# Tuning a nanobody against a carboxymuconolactone decarboxylase family protein

The target, a carboxymuconolactone decarboxylase family protein from Lactobacillales: MLETMPSNQKHLATFLADNCFGDYFTREGLTAQERELLIVAMLASMGGADVQLKGHIRNNDRIGNKKERLIETITILLPFIGYPRTLTALTCINEILPEKNKSSEKSSGVKSRSNLKNN

The starting nanobody: QVQLVESGGGLVQAGDSLRLACAASGITFSNSGMGWFRQAPGKEREYIARIGASDSKAYYADSVKGRYTISRDNAKNTAYLQMNSLKPEDTANYYCAAAVYEYEGPYLVYSLYWGQGTQVTVSS

Structure prediction before any mutation:
């Protein structure tokens, strides 16, 4: 269940909606799909932004950038950001977009935690 | 649950007008940036118009500037797209998008939601 922002924080939501969505996301020259892939790459590269990275993984899925495309996106980062940040990004992708067939047989513990969160 | 439901699409002739509506639920609409995109068969989704959350300022892609008007009614949680002087090139599935910054559990997240689309077909 999504919660509403407190009144003393609403200006940040408005700034983000107007700036990030209004000014940058809607610029011509790149598609919405391309922009969301770039955002995942940038957040993964920054480190320490896992909450926002997970949100943008969901945004990518909603606009049609599926898991395989996200994996390829973070794969190209490896020579630039190294294994810790790349593997953290992969963990975020797997958490948000789990494999159903793999989860049913070999990852019962992980599957159990994922099922609890989905309920 | 977040839902964006577009309506108002249909078959019209060149030169006609249509008004699309996007009814939103499950979000804080007054804090949301709202936009319209379109996708013709075999093409990528194209931005066409947006309206800001704080100042309700409207912006348009060059391809529709002067012909389309975006507006919002925060009391009805609805964004509108008035489309005038329609051309066959405007034929597309039209999508509403909402950009929100909101809590998910203890976390503040930036979320982008899309509607299912409404078809606009402009015959010559």
């Amino acid at each position: 269940m999504l919660e509403t922002m407190p009144s003393n924080q609403k200006h940040l939501a408005t700034f983000l909606a107007d700036n990030c969505f209004g000014d940058y996301f809607t610029r011509e020259g790149l598609t919405a799909q391309e922009r969301e892939l770039l955002i995942v790459a940038m957040l993964a590269s920054m480190g320490g932004a896992d909450v926002q990275l997970k949100g943008h993984i969901r945004n990518n899925d909603r606009i049609g950038n599926k898991k395989e495309r996200l994996i390829e996106t973070i794969t190209i980062l490896l020579p630039f950001i190294g294994y810790p940040r790349t593997l953290t990004a992969l963990t975020c992708i797997n958490e948000i977009l789990p494999e159903k067939n793999k989860s049913s047989e070999k990852s019962s513990g992980v599957k159990s935690r994922s099922n609890l969160k989905n309920n | 649950q977040v839902q964006l439901v577009e309506s108002g699409g249909g078959l019209v002739q060149a030169g006609d007008s249509l008004r699309l509506a996007c009814a939103a639920s499950g979000i804080t609409f007054s804090n949301s940036g709202m936009g319209w995109f379109r996708q013709a068969p075999g093409k990528e989704r194209e931005y066409i118009a947006r309206i800001g959350a704080s100042d309700s300022k409207a912006y348009y892609a060059d391809s529709v500037k002067g012909r389309y008007t975006i507006s919002r009614d925060n009391a009805k949680n609805t964004a509108y797209l008035q489309m005038n002087s329609l051309k066959p090139e405007d034929t597309a599935n039209y999508y509403c998008a909402a950009a929100v910054y909101e809590y998910e559990g203890p976390y503040l997240v930036y979320s982008l939601y899309w509607g299912q689309g409404t078809q606009v077909t402009v015959s010559s």

The site was mostly helical. It offered nonpolar side chains such as target L16, F21, F25 and V51, alongside acidic D18, polar Q52 and N59, and basic R58 and R62. The nanobody met it mainly through two binding loops, CDR2 and CDR3, and part of its framework.

Residues are numbered sequentially along each chain, not by an antibody scheme. Each mutant was built on the best nanobody so far, called the parent. All structures and changes in binding were computed, not measured.

Mutant 1. With Y101→G, Y110→R, S111→E and L112→V in CDR3, the nanobody was predicted to grip the target better. E111 formed salt bridges with target R58 and R62, which serine had only grazed, while binder E104 lost its bridge to R58. Position 110 moved from target H56 to C20 and L16, hydrogen bonding to the latter's backbone. G101 gave up the tyrosine's packing, and V112 lost target F25. Pairing an acid with two arginines plausibly helped, though no mutation was tested alone. All four were kept.

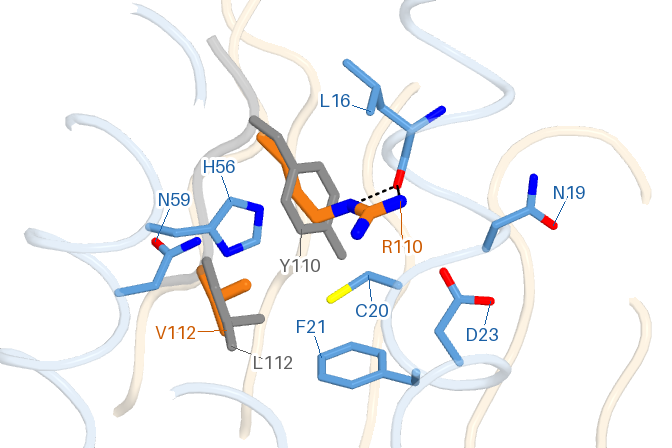
Y110→R and L112→V, with old side chains in gray, new ones in orange, and target residues including L16, C20 and N59 in blue. The close-ups each come from a single predicted structure, whose polar contacts are dashed; the text goes by what most predictions agree on, which may be fewer bonds.

Mutant 2. Once V109→P was made, the modelled interaction was severely undermined. This CDR3 valine had rested against target V51, and the mutant could not be placed reliably. Proline restricts the backbone and may have distorted the loop.

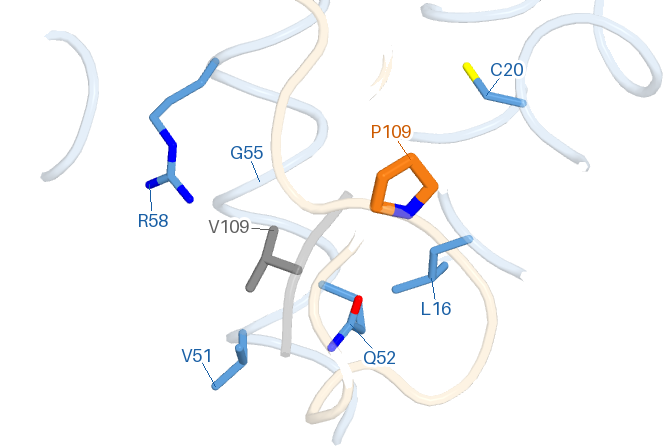
V109→P laid onto the parent's pose, near target V51, Q52 and G55.

Mutant 3. For predicted binding, G101→L was detrimental. Leucine packed against target L2, A13 and L16, which glycine had merely brushed, but binder N31 and Y103 lost hydrogen bonds to target T14 and M1, respectively. The added bulk may have shifted its neighbours, and G101 stayed.

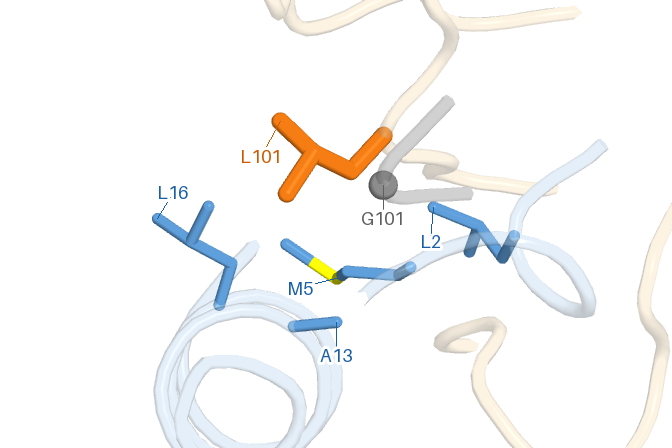
G101→L beside target L2, M5, A13 and L16.

Mutant 4. The mutant combining Y103→N, Y107→F, L108→A and Y113→E was expected to bind far less avidly than the parent. These CDR3 positions had covered target residues including M5, L12, L16, V51 and R62. No dependable structure emerged. Shrinking Y103 and L108 probably removed useful packing, but the blame could not be divided.

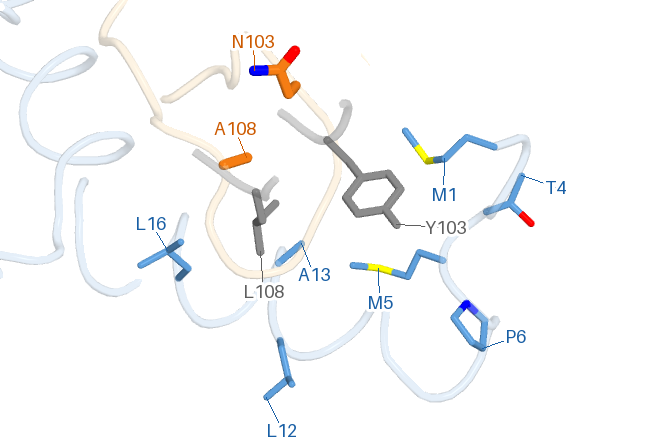
Y103→N and L108→A near target M5, P6, L12 and L16.

Mutant 5. A97→G and E111→R, both in CDR3, left the predicted hold much looser, and the binding geometry uncertain. A97 had touched target F21, and E111 had paired with target R58 and R62. A third arginine there would likely be repelled, although losing the alanine's methyl group may also have mattered.

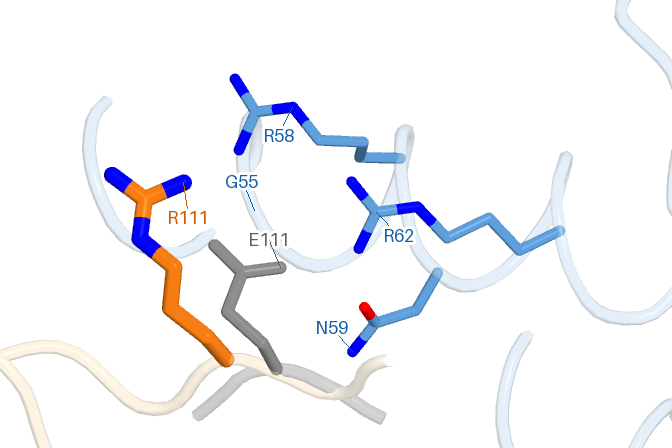
E111→R beside target R58, N59 and R62.

Mutant 6. With R50→G in CDR2, the nanobody gripped the target worse in the model. Arginine had lain against target F21 and G22, whereas glycine scarcely reached F21. Binder Y59 picked up target G22 and T26, but this apparently did not make up for having no side chain at 50.

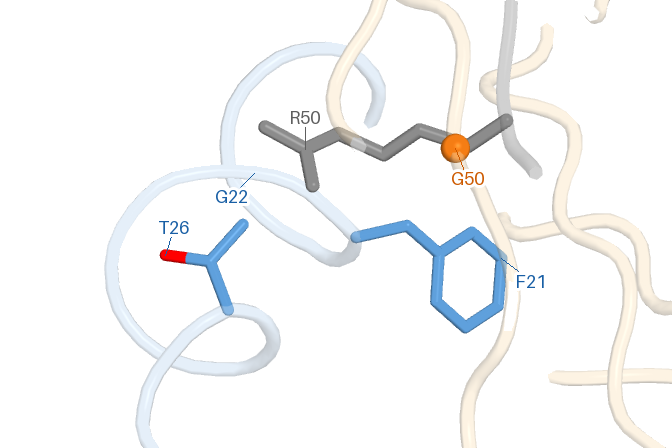
R50→G near target F21, G22 and T26.

Mutant 7. Once G33→A was made in CDR1, the predicted interaction was strengthened. Glycine had hardly met target A17 and F21, while alanine packed against both. Its methyl group seemed to fill a small nonpolar gap, and this mutant became the parent.

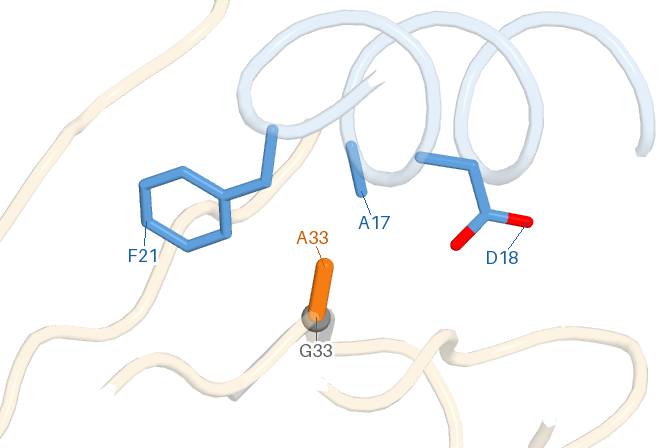
G33→A beside target A17, D18 and F21.

Mutant 8. For computed binding, R50→S was beneficial, and it was carried forward. Serine lost the hydrogen bond that arginine made to the backbone of target F21 in this parent, but still packed against that residue. Binder Y59 again reached target G22 and T26. Set beside mutant 6, this suggested that a small side chain could make room for Y59 while keeping the contact glycine had lost.

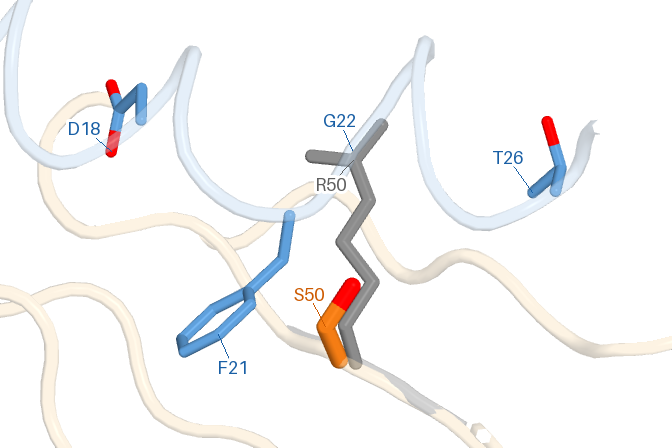
R50→S near target D18, F21, G22 and T26.

Mutant 9. The G52→S, Y103→W mutant was expected to bind more avidly than the parent. In CDR2, serine settled against target D18, which glycine had only skimmed. In CDR3, tryptophan kept target M5 and traded A13 for L12, plausible partners for a broad nonpolar ring. Binder A99 also gained target A17. Either mutation could have driven the gain, and both were kept.

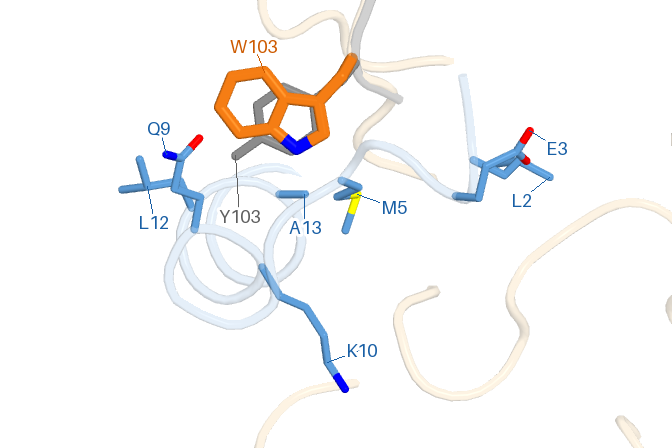
Y103→W among target M5, Q9, L12 and A13.

Mutant 10. L108→F left the modelled hold far looser. Leucine had nestled against target L12, A13 and L16 while its backbone hydrogen bonded to target Q52. The mutant gave no trustworthy complex, but a rigid ring may simply have been the wrong shape for this helical surface.

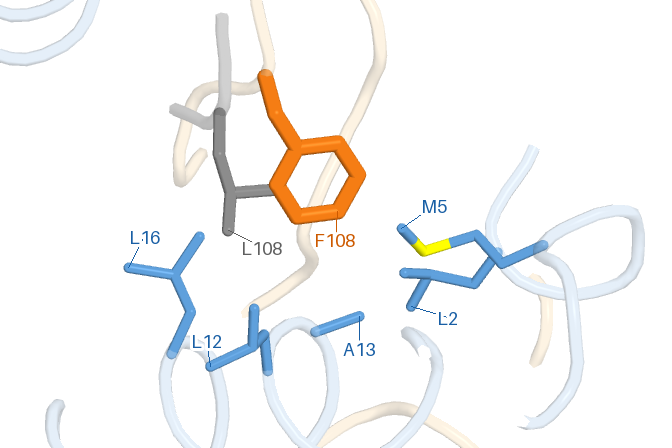
L108→F beside target L12, A13 and L16.

Mutant 11. With G101→H and V112→A, the predicted grip was much worse, and no clear binding arrangement emerged. G101 had sat lightly by target A13, L16 and A17. V112 had packed against target N59, with backbone hydrogen bonds to N59 and R62. Crowding at 101 would echo mutant 3, though trimming the valine could also have hurt.

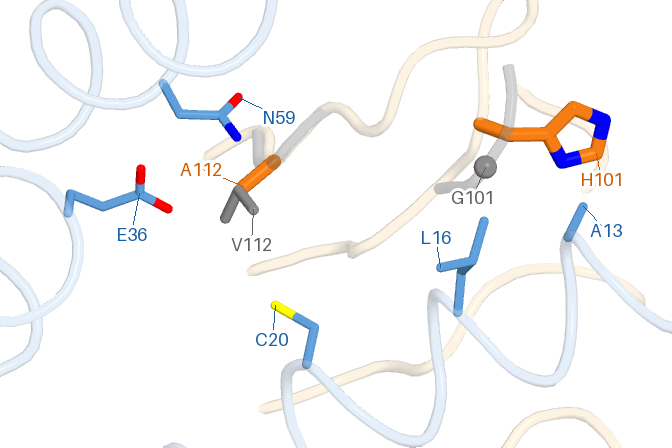
V112→A and G101→H with target A13, L16, C20 and N59.

Mutant 12. Once N31→S and Y107→H were made, the computed interaction stayed about as it was. Position 31 in CDR1 still only grazed target T14 and A17, and histidine leaned on target V51 as tyrosine had. The parent was retained.

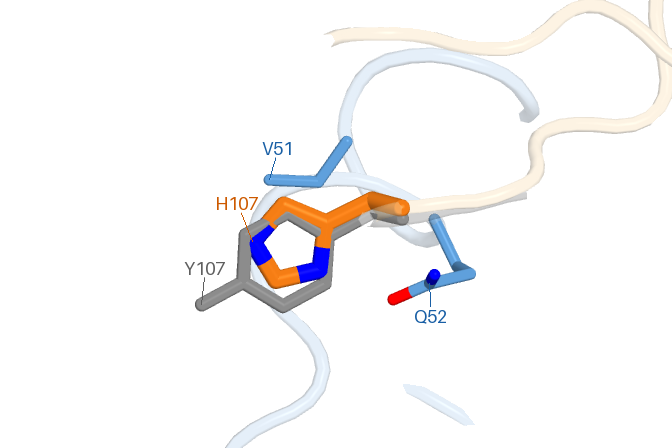
Y107→H next to target V51 and Q52.

Mutant 13. For predicted binding, the combination of A33→D, S54→G, L108→K and Y113→H was strongly detrimental. It put charges where A33 and L108 had met nonpolar surfaces, removed a hydroxyl that had bonded to target D18, and changed the ring lying on target R62. Burying charge is costly, but without a reliable structure the cause remained open.

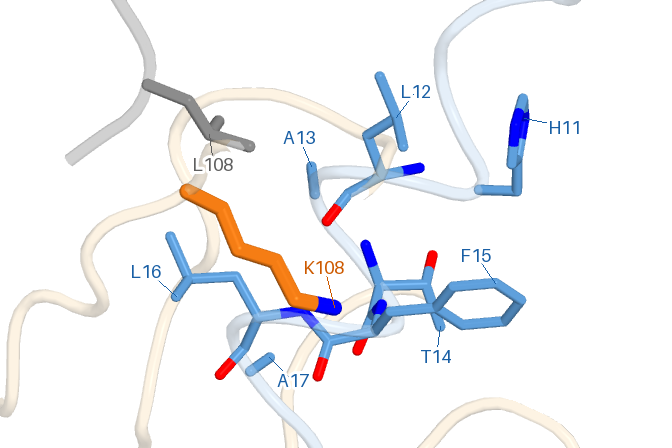
L108→K laid onto the parent's pose, near target L12, A13 and L16.

Mutant 14. The R110→Y mutant, which restored the starting residue, was expected to bind far less avidly. Tyrosine kept the packing against target L16 and C20 and the backbone bond to N59, and even added H56. However, it lost arginine's hydrogen bond to target N19. The spot may prefer a flexible, positively charged donor, though the contacts hardly explained so large a drop.

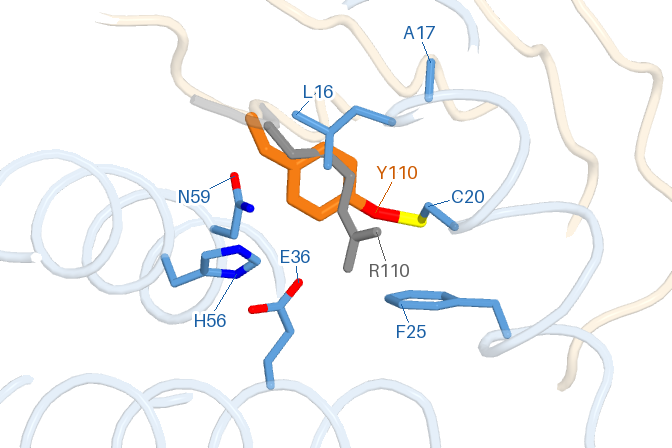
R110→Y among target L16, C20, H56 and N59.

Mutant 15. A99→Y and E104→L in CDR3 left the predicted hold much looser. Tyrosine kept target F21 and reached F25 but lost A17 and C20, while binder F37 came off target F21. Leucine exchanged a salt bridge with target R58, present again in this parent, for a faint touch on V51. Both crowding and the lost charge pair were plausible causes.

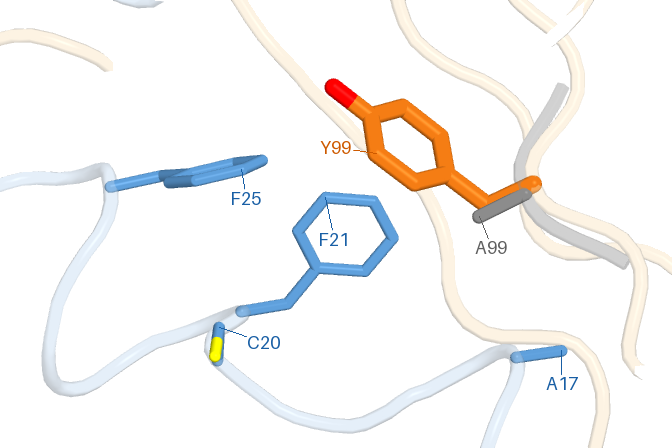
A99→Y beside target A17, C20, F21 and F25.

Mutant 16. With N31→Y and G101→A, the nanobody was predicted to grip worse. Both positions had made only marginal contact. Now Y31 packed against target L2, K10 and T14 and hydrogen bonded to K10, and A101 met target A13. Yet binder L108 lost target L12 and its backbone bond to Q52, which may have outweighed those gains. Neither mutation was kept.

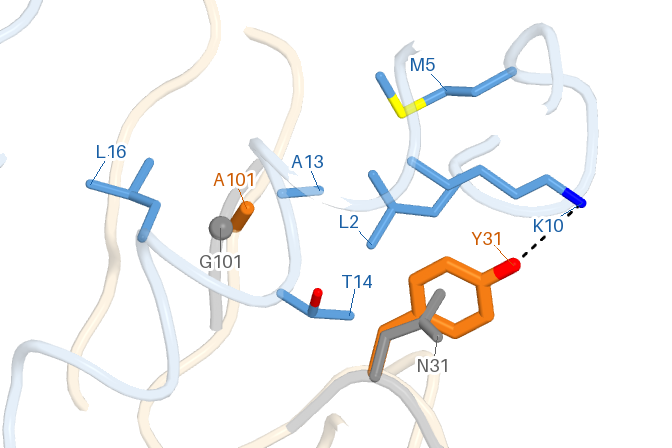
N31→Y and G101→A near target L2, K10, A13 and T14.

The best design was mutant 9, predicted to bind far better than the starting nanobody. It carried G33→A, R50→S, G52→S, Y101→G, Y103→W, Y110→R, S111→E and L112→V.

Its sequence: QVQLVESGGGLVQAGDSLRLACAASGITFSNSAMGWFRQAPGKEREYIASISASDSKAYYADSVKGRYTISRDNAKNTAYLQMNSLKPEDTANYYCAAAVGEWEGPYLVREVYWGQGTQVTVSS

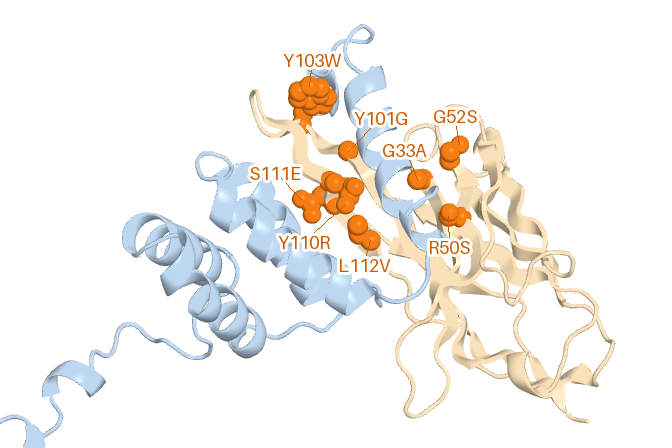
The final complex, with the target in pale blue, the nanobody in pale orange, and side chains that differ from the start as orange spheres.

The predictions favored small side chains around target A17 and F21: alanine at binder 33, serine at 50 and probably alanine at 99. They also favored leucine at 108 against target L12, A13 and L16, valine at 109 against V51, and arginine at 110 beside N19. Evidence from combined mutations pointed to glutamate at 111 facing target R58 and R62, tryptophan at 103 against M5 and L12, and serine at 52 by D18. Hydrogen bonds from binder A53 and S54 to target D18, and from the CDR3 backbone to target Q52, N59 and R62, rounded out the modelled interface, along with packing by binder F37, Y47, Y59 and W114.

The predictions disfavored enlarging G101, glycine at 50, proline at 109, phenylalanine at 108 and tyrosine at 110. Less directly, they argued against charges on the nonpolar patches and a positive residue facing the target's arginines. Larger side chains often made new contacts while costing established ones, so the whole interface mattered when judging a mutation.